# Reading the interface of a minibinder for a Nocardia SnoaL-like protein

The starting design is a 63-residue, three-helix minibinder modelled against a SnoaL-like domain-containing protein from Nocardia.

Target sequence: MTPSELRIQTLLDRAELTELATGIGNCLDARDFAGLADIYAADAELTLPGATCTGVTEIVEVARRNHEIFRQTQHFVTIAAIRPEPDTARVLANVLAALVTAEGGPQLVASRYELRAVRTGEGWRVHRHLITPVWSLPDS

Starting binder: SLPTLEELKKLVADAGFDEEYQAMFDRLFAKAGSIDPDDPEQAAAHRAALREIQQEYVFLSHI

Computed backbone of the complex, before any changes:
């Protein structure tokens, strides 16, 4: 692969990796939980203090269940870093979610996403996802 | 509407929190359980206690 071809591949990888991260929020906000199966690998792991999911089927089910209490959600996903490698990549994102329940809202939750993506025959997929809660309003 | 105390206990149990977080939730459960929801003078305090539990659960469990 020539130097120019490597630079083009890197740009394409960065664009796709960005869309994986923002796509998570878009699926949640659209209540398209099944669409997460196009973002996560079949054997992906998702971890946060109140959920540990193994496999995309469980990720979809837990996301659907956790979102039952919300009338509306809005995720603001800002990419902080991307480190692509030939077959894997790390993506860091800052996420602010506005979460509205039947009782009102919004509750604001700020978190950090740490994604490890893998290149597959169908494009990039998230293989590991760690969510670290940072702050909430009302304060926790 | 706002989940009941028993519904919130189930959500927290299903999440599988570590012992430190579970101890925090157990204290919040005890606080809510000590407030009589059927007493008109306590009803608002009971709802606030349930809301606190829900907000902590959401903070730690939000995907």
């Amino acid at each position: 692969m020539t130097p120019s071809e490597l630079r083009i591949q890197t740009l394409l990888d960065r664009a796709e990796l960005t869309e994986l991260a923002t796509g998570i929020g878009n699926c949640l906000d659209a209540r398209d939980f099944a669409g997460l199966a196009d973002i996560y690998a079949a054997d992906a792991e998702l971890t946060l203090p109140g959920a540990t999911c193994t496999g995309v089927t469980e990720i979809v089910e837990v996301a659907r269940r956790n979102h039952e209490i919300f009338r509306q959600t809005q995720h603001f996903v800002t990419i902080a870093a991307i480190r692509p490698e030939p077959d894997t990549a790390r993506v860091l994102a800052n996420v602010l979610a506005a979460l509205v329940t039947a009782e009102g809202g919004p509750q604001l939750v700020a978190s950090r996403y740490e994604l490890r993506a893998v290149r597959t025959g169908e494009g990039w997929r998230v293989h590991r996802h760690l969510i670290t809660p940072v702050w909430s309003l009302p304060d926790s | 509407s706002l989940p009941t105390l028993e519904e919130l206990k189930k959500l927290v149990a299903d999440a599988g929190f570590d012992e430190e977080y579970q101890a925090m939730f157990d204290r919040l459960f005890a606080k809510a359980g000590s407030i009589d929801p059927d007493d008109p003078e306590q009803a608002a305090a009971h709802r606030a206690a349930l809301r606190e539990i829900q907000q902590e659960y959401v903070f730690l469990s939000h995907i």

The binder sits on the target mainly through its third helix and C-terminal tail. Its Phe59 lies against the target strand running from Pro133 to Ser136, and its Ile63 reaches target Leu46, Val62 and Ala63. Binder Ala15, Phe17, Tyr21 and Leu60 gather around the target's Pro49–Gly50 loop.

All structures and effects here come from computation, not measurement. Each trial mutates the template, meaning the best binder design so far.

## Trial 1: Ser1→Phe + Leu2→Ile

At the binder's N-terminus, Ser1 grazes target Ala102 and Glu103, while Leu2 rests on Glu103 and makes a backbone hydrogen bond to it. Would swapping the template for this variant improve the design?

Prediction: No, a setback. Phe1 adds no real contact, and Ile2 loses the hydrogen bond. Its branching near the backbone may hinder that bond, though neither mutation is tested alone.

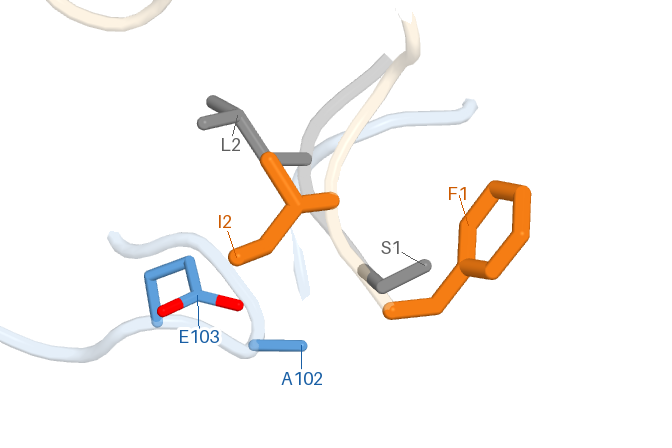
Ser1→Phe + Leu2→Ile, with old side chains in gray, new ones in orange, and target Ala102 and Glu103 in blue. Dashes in these pictures mark polar contacts in a single prediction; some don't hold up in repeat predictions, and the text doesn't count them.

## Trial 2: Phe17→Met + Gln55→His

The binder's loop residue Phe17 covers target Pro49 and Gly50, and its third-helix Gln55 meets target Gln107 and Pro138. What are these mutations likely to do to binding?

Prediction: Likely diminish it. His55 preserves the glutamine's contacts, but Met17 only skims the target loop. A flexible chain may cover proline less well than a flat ring does.

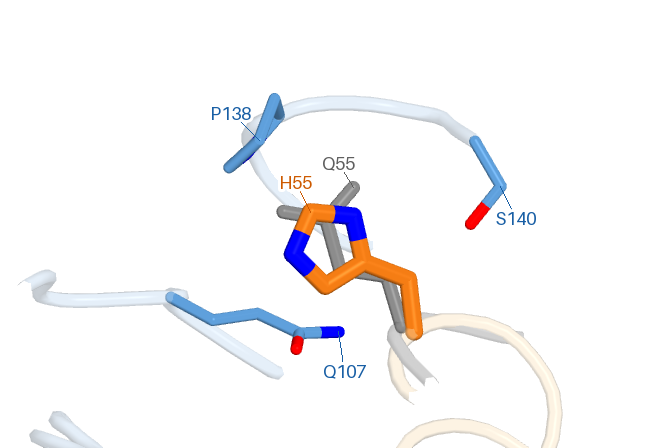
Gln55→His beside target Gln107, Pro138 and Ser140.

## Trial 3: Ala15→Lys + Tyr21→Leu

Ala15, in the binder's first helix, touches target Gly50, and Tyr21, in its second, leans on target Pro49. Is this pair a gain, a loss or a wash?

Prediction: A loss. Leu21 still reaches the proline, while Lys15 makes only glancing contacts. Lysine may be too long for this spot, or the aromatic ring may be missed.

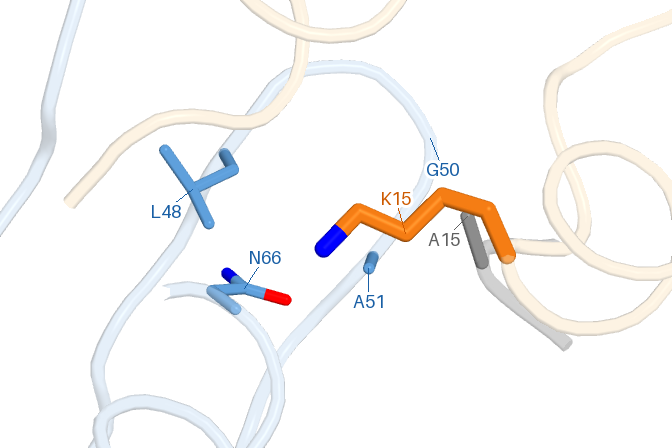
Ala15→Lys near target Leu48, Gly50, Ala51 and Asn66.

## Trial 4: Phe59→Met + Ile63→Thr

Binder Phe59 spans the target's Pro133–Ser136 strand, and the terminal Ile63 nestles against target Leu46, Val62 and Ala63. Does replacing both improve affinity?

Prediction: No, affinity drops sharply. The variant cannot be placed reliably, so its contacts are unknown. Removing a ring and making the last side chain smaller and more polar plausibly weakens two hydrophobic anchors at once.

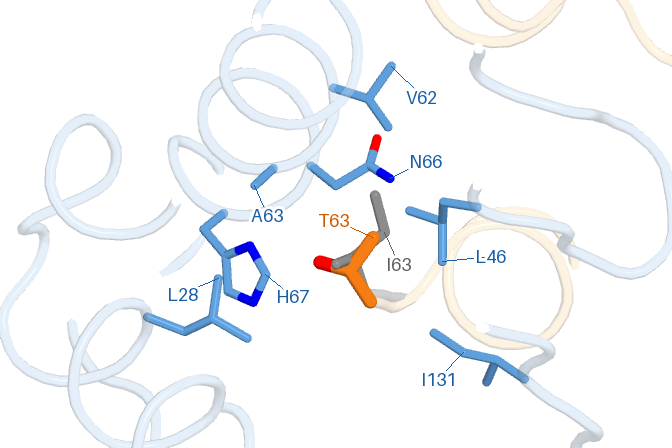
Ile63→Thr with target Leu28, Leu46, Val62, Ala63 and Ile131.

## Trial 5: Glu56→His + Phe59→Tyr

In the binder's third helix, Glu56 hydrogen-bonds to target Ser140, and Phe59 touches both that serine and the nearby strand. Would this variant make a better template?

Prediction: No, a step back. His56 stays against the serine without the hydrogen bond, and Tyr59 trades target Val134 for Val109. The cost could lie in the missing bond or in placing a hydroxyl on a largely nonpolar surface.

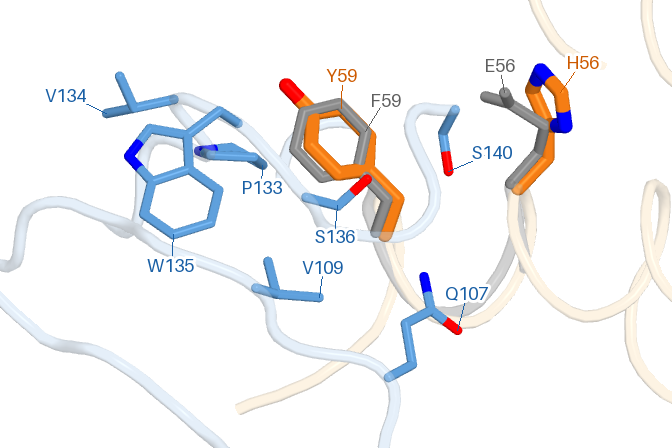
Glu56→His + Phe59→Tyr beside target Val109, Pro133, Trp135 and Ser140.

## Trial 6: Gln54→Phe + Leu60→Trp

Along the same binder helix, Gln54 contacts target Ile69, while Leu60 touches target Pro49 and shares a backbone hydrogen bond with Gly50. How is binding likely to respond?

Prediction: It likely weakens. Phe54 adds target Thr101 and Trp60 adds target Pro133, but the backbone bond goes and binder Phe17 leaves the target loop. The bulky rings may gain contact at the expense of overall fit.

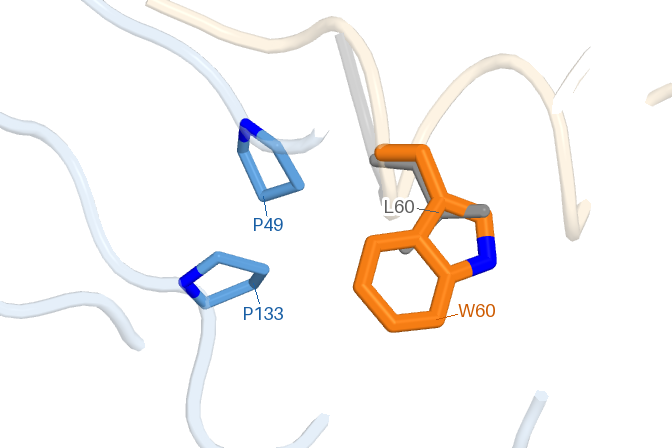
Leu60→Trp with target Pro49 and Pro133.

## Trial 7: Leu2→Phe + Leu60→Gln

These binder leucines lie near opposite ends of the chain, against target Glu103 and Pro49 respectively. A quick check: gain, loss or wash?

Prediction: Loss. Phe2 retains the leucine's interactions, whereas Gln60 hardly reaches target Leu48 and Pro49. A polar amide is probably a poor partner for these nonpolar residues.

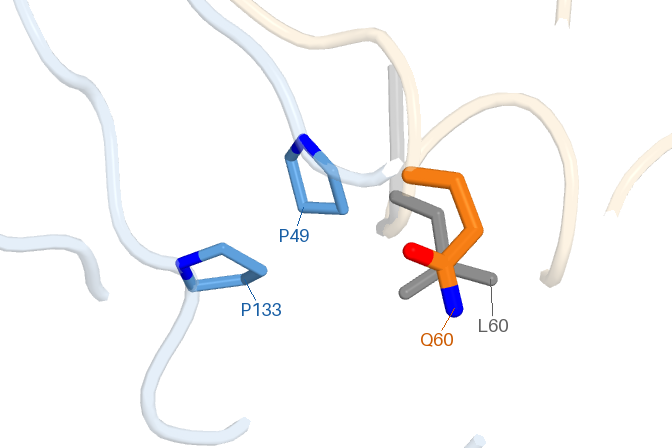
Leu60→Gln with target Pro49 and Pro133.

## Trial 8: Ala15→Glu + Leu60→His

Binder Ala15 and Leu60 both border the target loop, resting on its Gly50 and Pro49 respectively. Can you tell whether these mutations raise affinity?

Prediction: Affinity falls. Glu15 forms a salt bridge with target Arg65 and His60 remains on target Pro49, but binder Gln55 lets go of target Gln107. The salt bridge apparently cannot offset the other changes, perhaps including the loss of leucine's nonpolar surface.

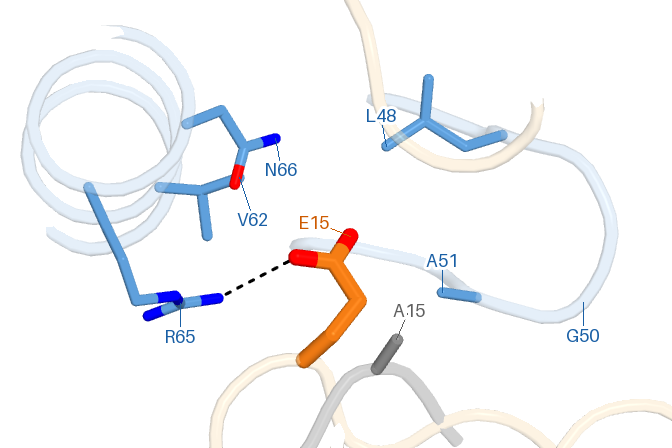
Ala15→Glu near target Gly50, Val62, Arg65 and Asn66.

## Trial 9: Val58→Ile + Phe59→Leu

Binder Val58 sits against target Phe70 and Gln107, while its helix neighbor Phe59 covers the target strand. Would exchanging the template for this variant help?

Prediction: No, a setback. Ile58 keeps only target Phe70, and Leu59 only target Pro133. Hydrophobicity alone seems insufficient at position 59, where leucine lacks the breadth of a ring.

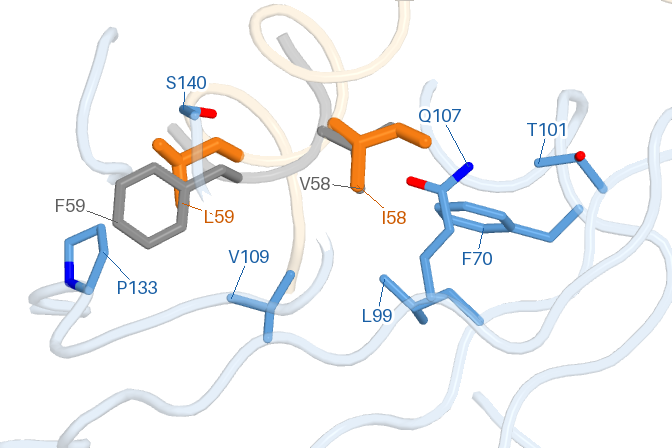
Val58→Ile + Phe59→Leu among target Phe70, Gln107, Val109 and Pro133.

## Trial 10: Phe59→Thr + Ile63→Thr

The binder's Phe59 lies on target Pro133 and Trp135, and its Ile63 on target Leu46 and Val62. What is threonine at both sites likely to do to binding?

Prediction: Likely diminish it greatly. No dependable bound arrangement emerges. Threonine is presumably too small and polar for one or both of these patches.

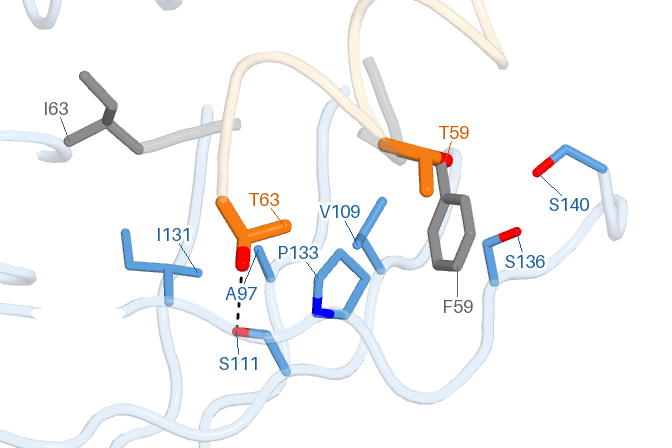
Phe59→Thr + Ile63→Thr with target Val109, Ile131, Pro133 and Ser136.

## Trial 11: Leu2→Ser + His62→Gln

Binder Leu2 rests on target Glu103. In the binder's tail, His62 hydrogen-bonds to target His75 and touches Leu99. Do these mutations bring a gain, a loss or a wash?

Prediction: A gain, and both enter the template. Ser2 hydrogen-bonds to target Glu103, and Gln62 settles against target Val109. Elsewhere, binder Asp14 meets target Arg65, and binder Asp18 forms a backbone hydrogen bond with target Gly50. A hydroxyl suits a carboxylate partner, and flexible glutamine may let the tail reseat, but neither can be credited alone.

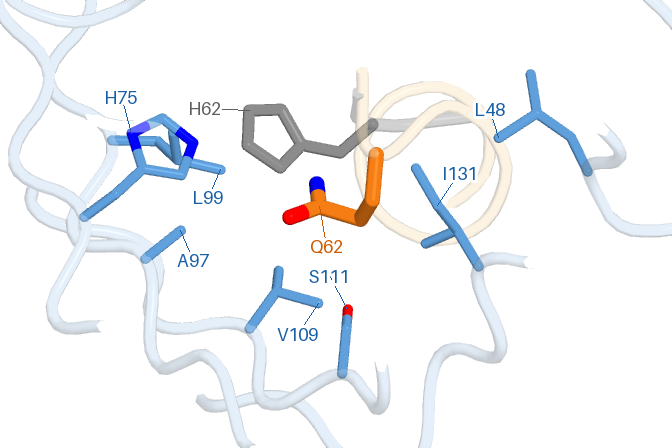
His62→Gln among target His75, Leu99, Val109 and Ile131.

## Trial 12: Ser1→Met + Tyr21→Asn

In the new template, Ser1 brushes target Ala102, and Tyr21 covers target Pro49 and Gly50. Does this pair improve affinity?

Prediction: No, affinity drops. Met1 remains peripheral, and Asn21 scarcely reaches the loop. As in the trial with leucine at position 21, losing the broad ring is a plausible cause.

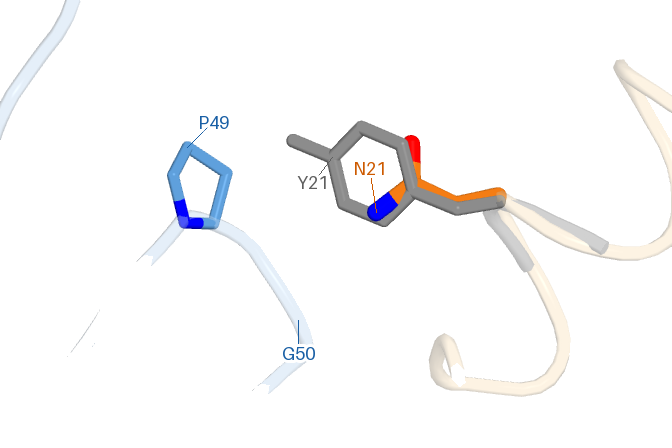
Tyr21→Asn beside target Pro49 and Gly50.

## Trial 13: Phe59→Met + Gln62→Asn

Binder Phe59 and Gln62 now both touch target Val109, and the phenylalanine still spans the target strand. Would this variant improve on the template?

Prediction: No, a major setback. Met59 holds only target Pro133 and Trp135, and the shorter Asn62 makes just faint contacts. Both seem to underfill their sites, and keeping binder Ile63 does not rescue the design.

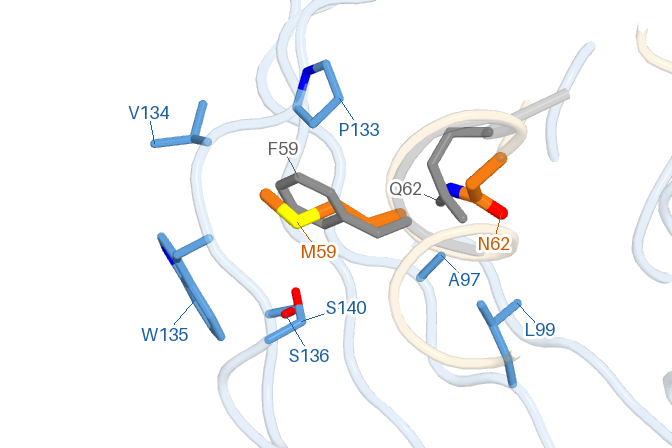
Phe59→Met + Gln62→Asn with target Ala97, Leu99, Pro133 and Trp135.

## Trial 14: Arg51→Tyr + Glu56→Lys

On the template's third helix, Arg51 forms a salt bridge with target Glu103, and Glu56 touches target Ser140. What is the likely effect on binding?

Prediction: It likely strengthens, and both mutations carry forward. Tyr51 gives up the salt bridge and only grazes target Gln107, while Lys56 hydrogen-bonds to the backbone of target Ser140. Binder Ser61 also gains a hydrogen bond to target Asn66. Lysine can donate a bond where glutamate cannot, which may help, but the tyrosine's own contacts explain little.

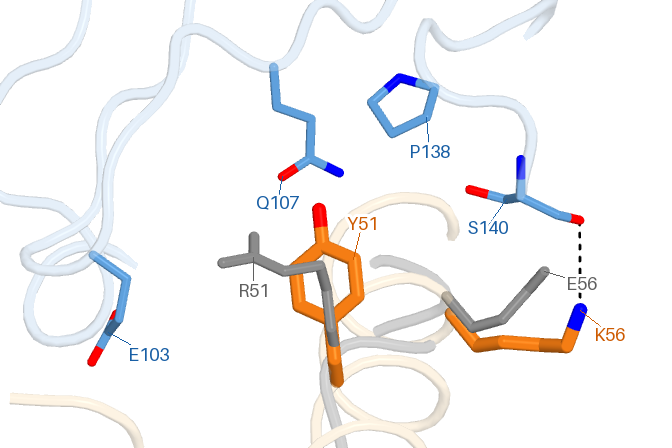
Arg51→Tyr + Glu56→Lys near target Glu103, Gln107, Pro138 and Ser140.

## Trial 15: Asp14→Arg + Ser61→Lys

Asp14, in the binder's first helix, makes a salt bridge with target Arg65, and Ser61, in its tail, hydrogen-bonds to target Asn66. Two positive side chains: gain, loss or wash?

Prediction: A heavy loss. Arg14 still touches the target arginine, but the salt bridge is gone. Lys61 reaches target Leu48 and keeps its backbone bond to Asn66 while losing the side-chain one. Charge repulsion and crowding in the tail may both contribute.

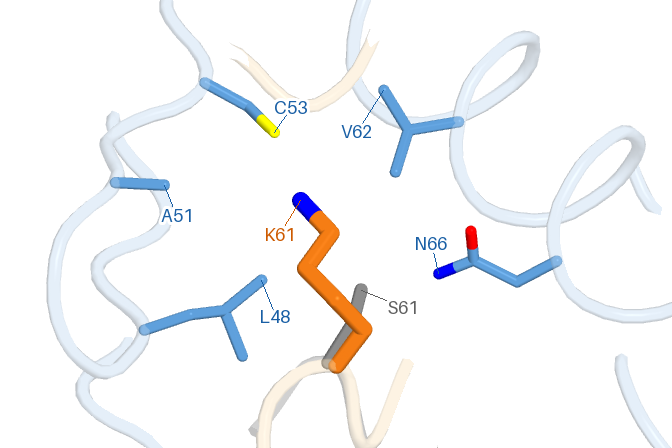
Ser61→Lys beside target Leu48, Ala51, Val62 and Asn66.

## Trial 16: Ser61→Arg + Ile63→Ser

Both of these binder tail residues hydrogen-bond to target Asn66, and Ile63 also lies against target Leu46 and Ile131. Do the replacements increase affinity?

Prediction: No, affinity falls steeply. The binder's position is too uncertain to assign contacts. Arginine may be too large at position 61, and serine too small and polar at 63.

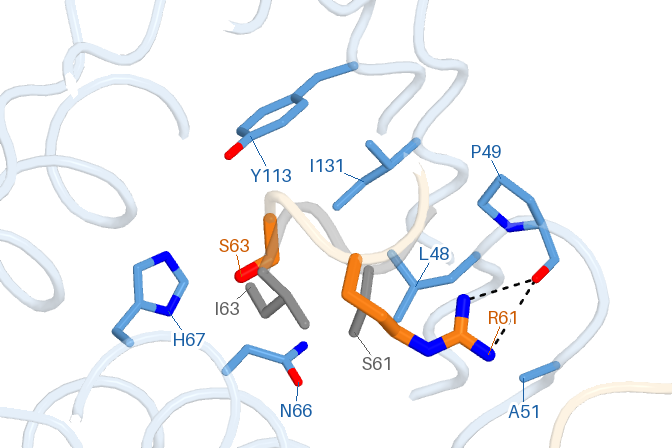
Ser61→Arg + Ile63→Ser among target Leu48, Asn66, His67 and Ile131.

## What this target wants from a binder

The best design carries Leu2→Ser + Arg51→Tyr + Glu56→Lys + His62→Gln. It is predicted to be far better than the start, with a confidently modelled interface.

Final binder: SSPTLEELKKLVADAGFDEEYQAMFDRLFAKAGSIDPDDPEQAAAHRAALYEIQQKYVFLSQI

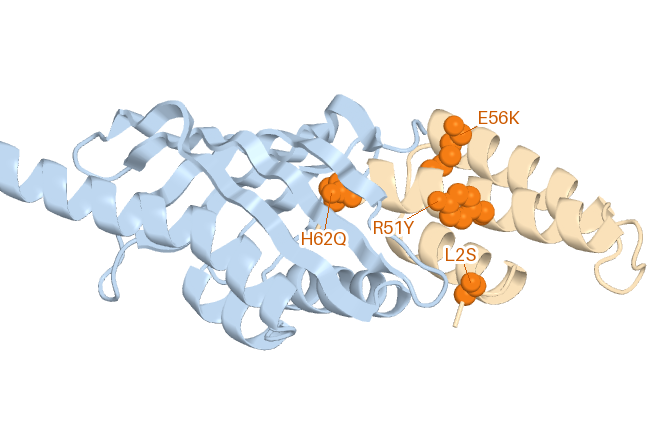
The final complex, with the target in pale blue, the binder in pale orange, and side chains that differ from the start as orange spheres.

Because every mutation comes with a partner, preferences at single positions are inferences. The predictions most clearly favor two hydrophobic anchors on the binder: Phe59 across target Val109 and the Pro133–Ser136 strand, and Ile63 against target Leu46 and Ile131. Around the target's Pro49–Gly50 loop, they favor aromatic rings at binder positions 17 and 21 and leucine at 60.

The favored polar contacts are an acid at binder position 14 facing target Arg65, a small hydroxyl at 61 for target Asn66, serine at 2 for target Glu103, and lysine at 56 for the backbone of target Ser140. Glutamine at 62 has the length to reach target Val109.

The predictions argue against shrinking the anchors or making them polar, putting long cationic side chains at binder position 61, and setting a positive charge against target Arg65. An extra contact or salt bridge does not by itself make a better design.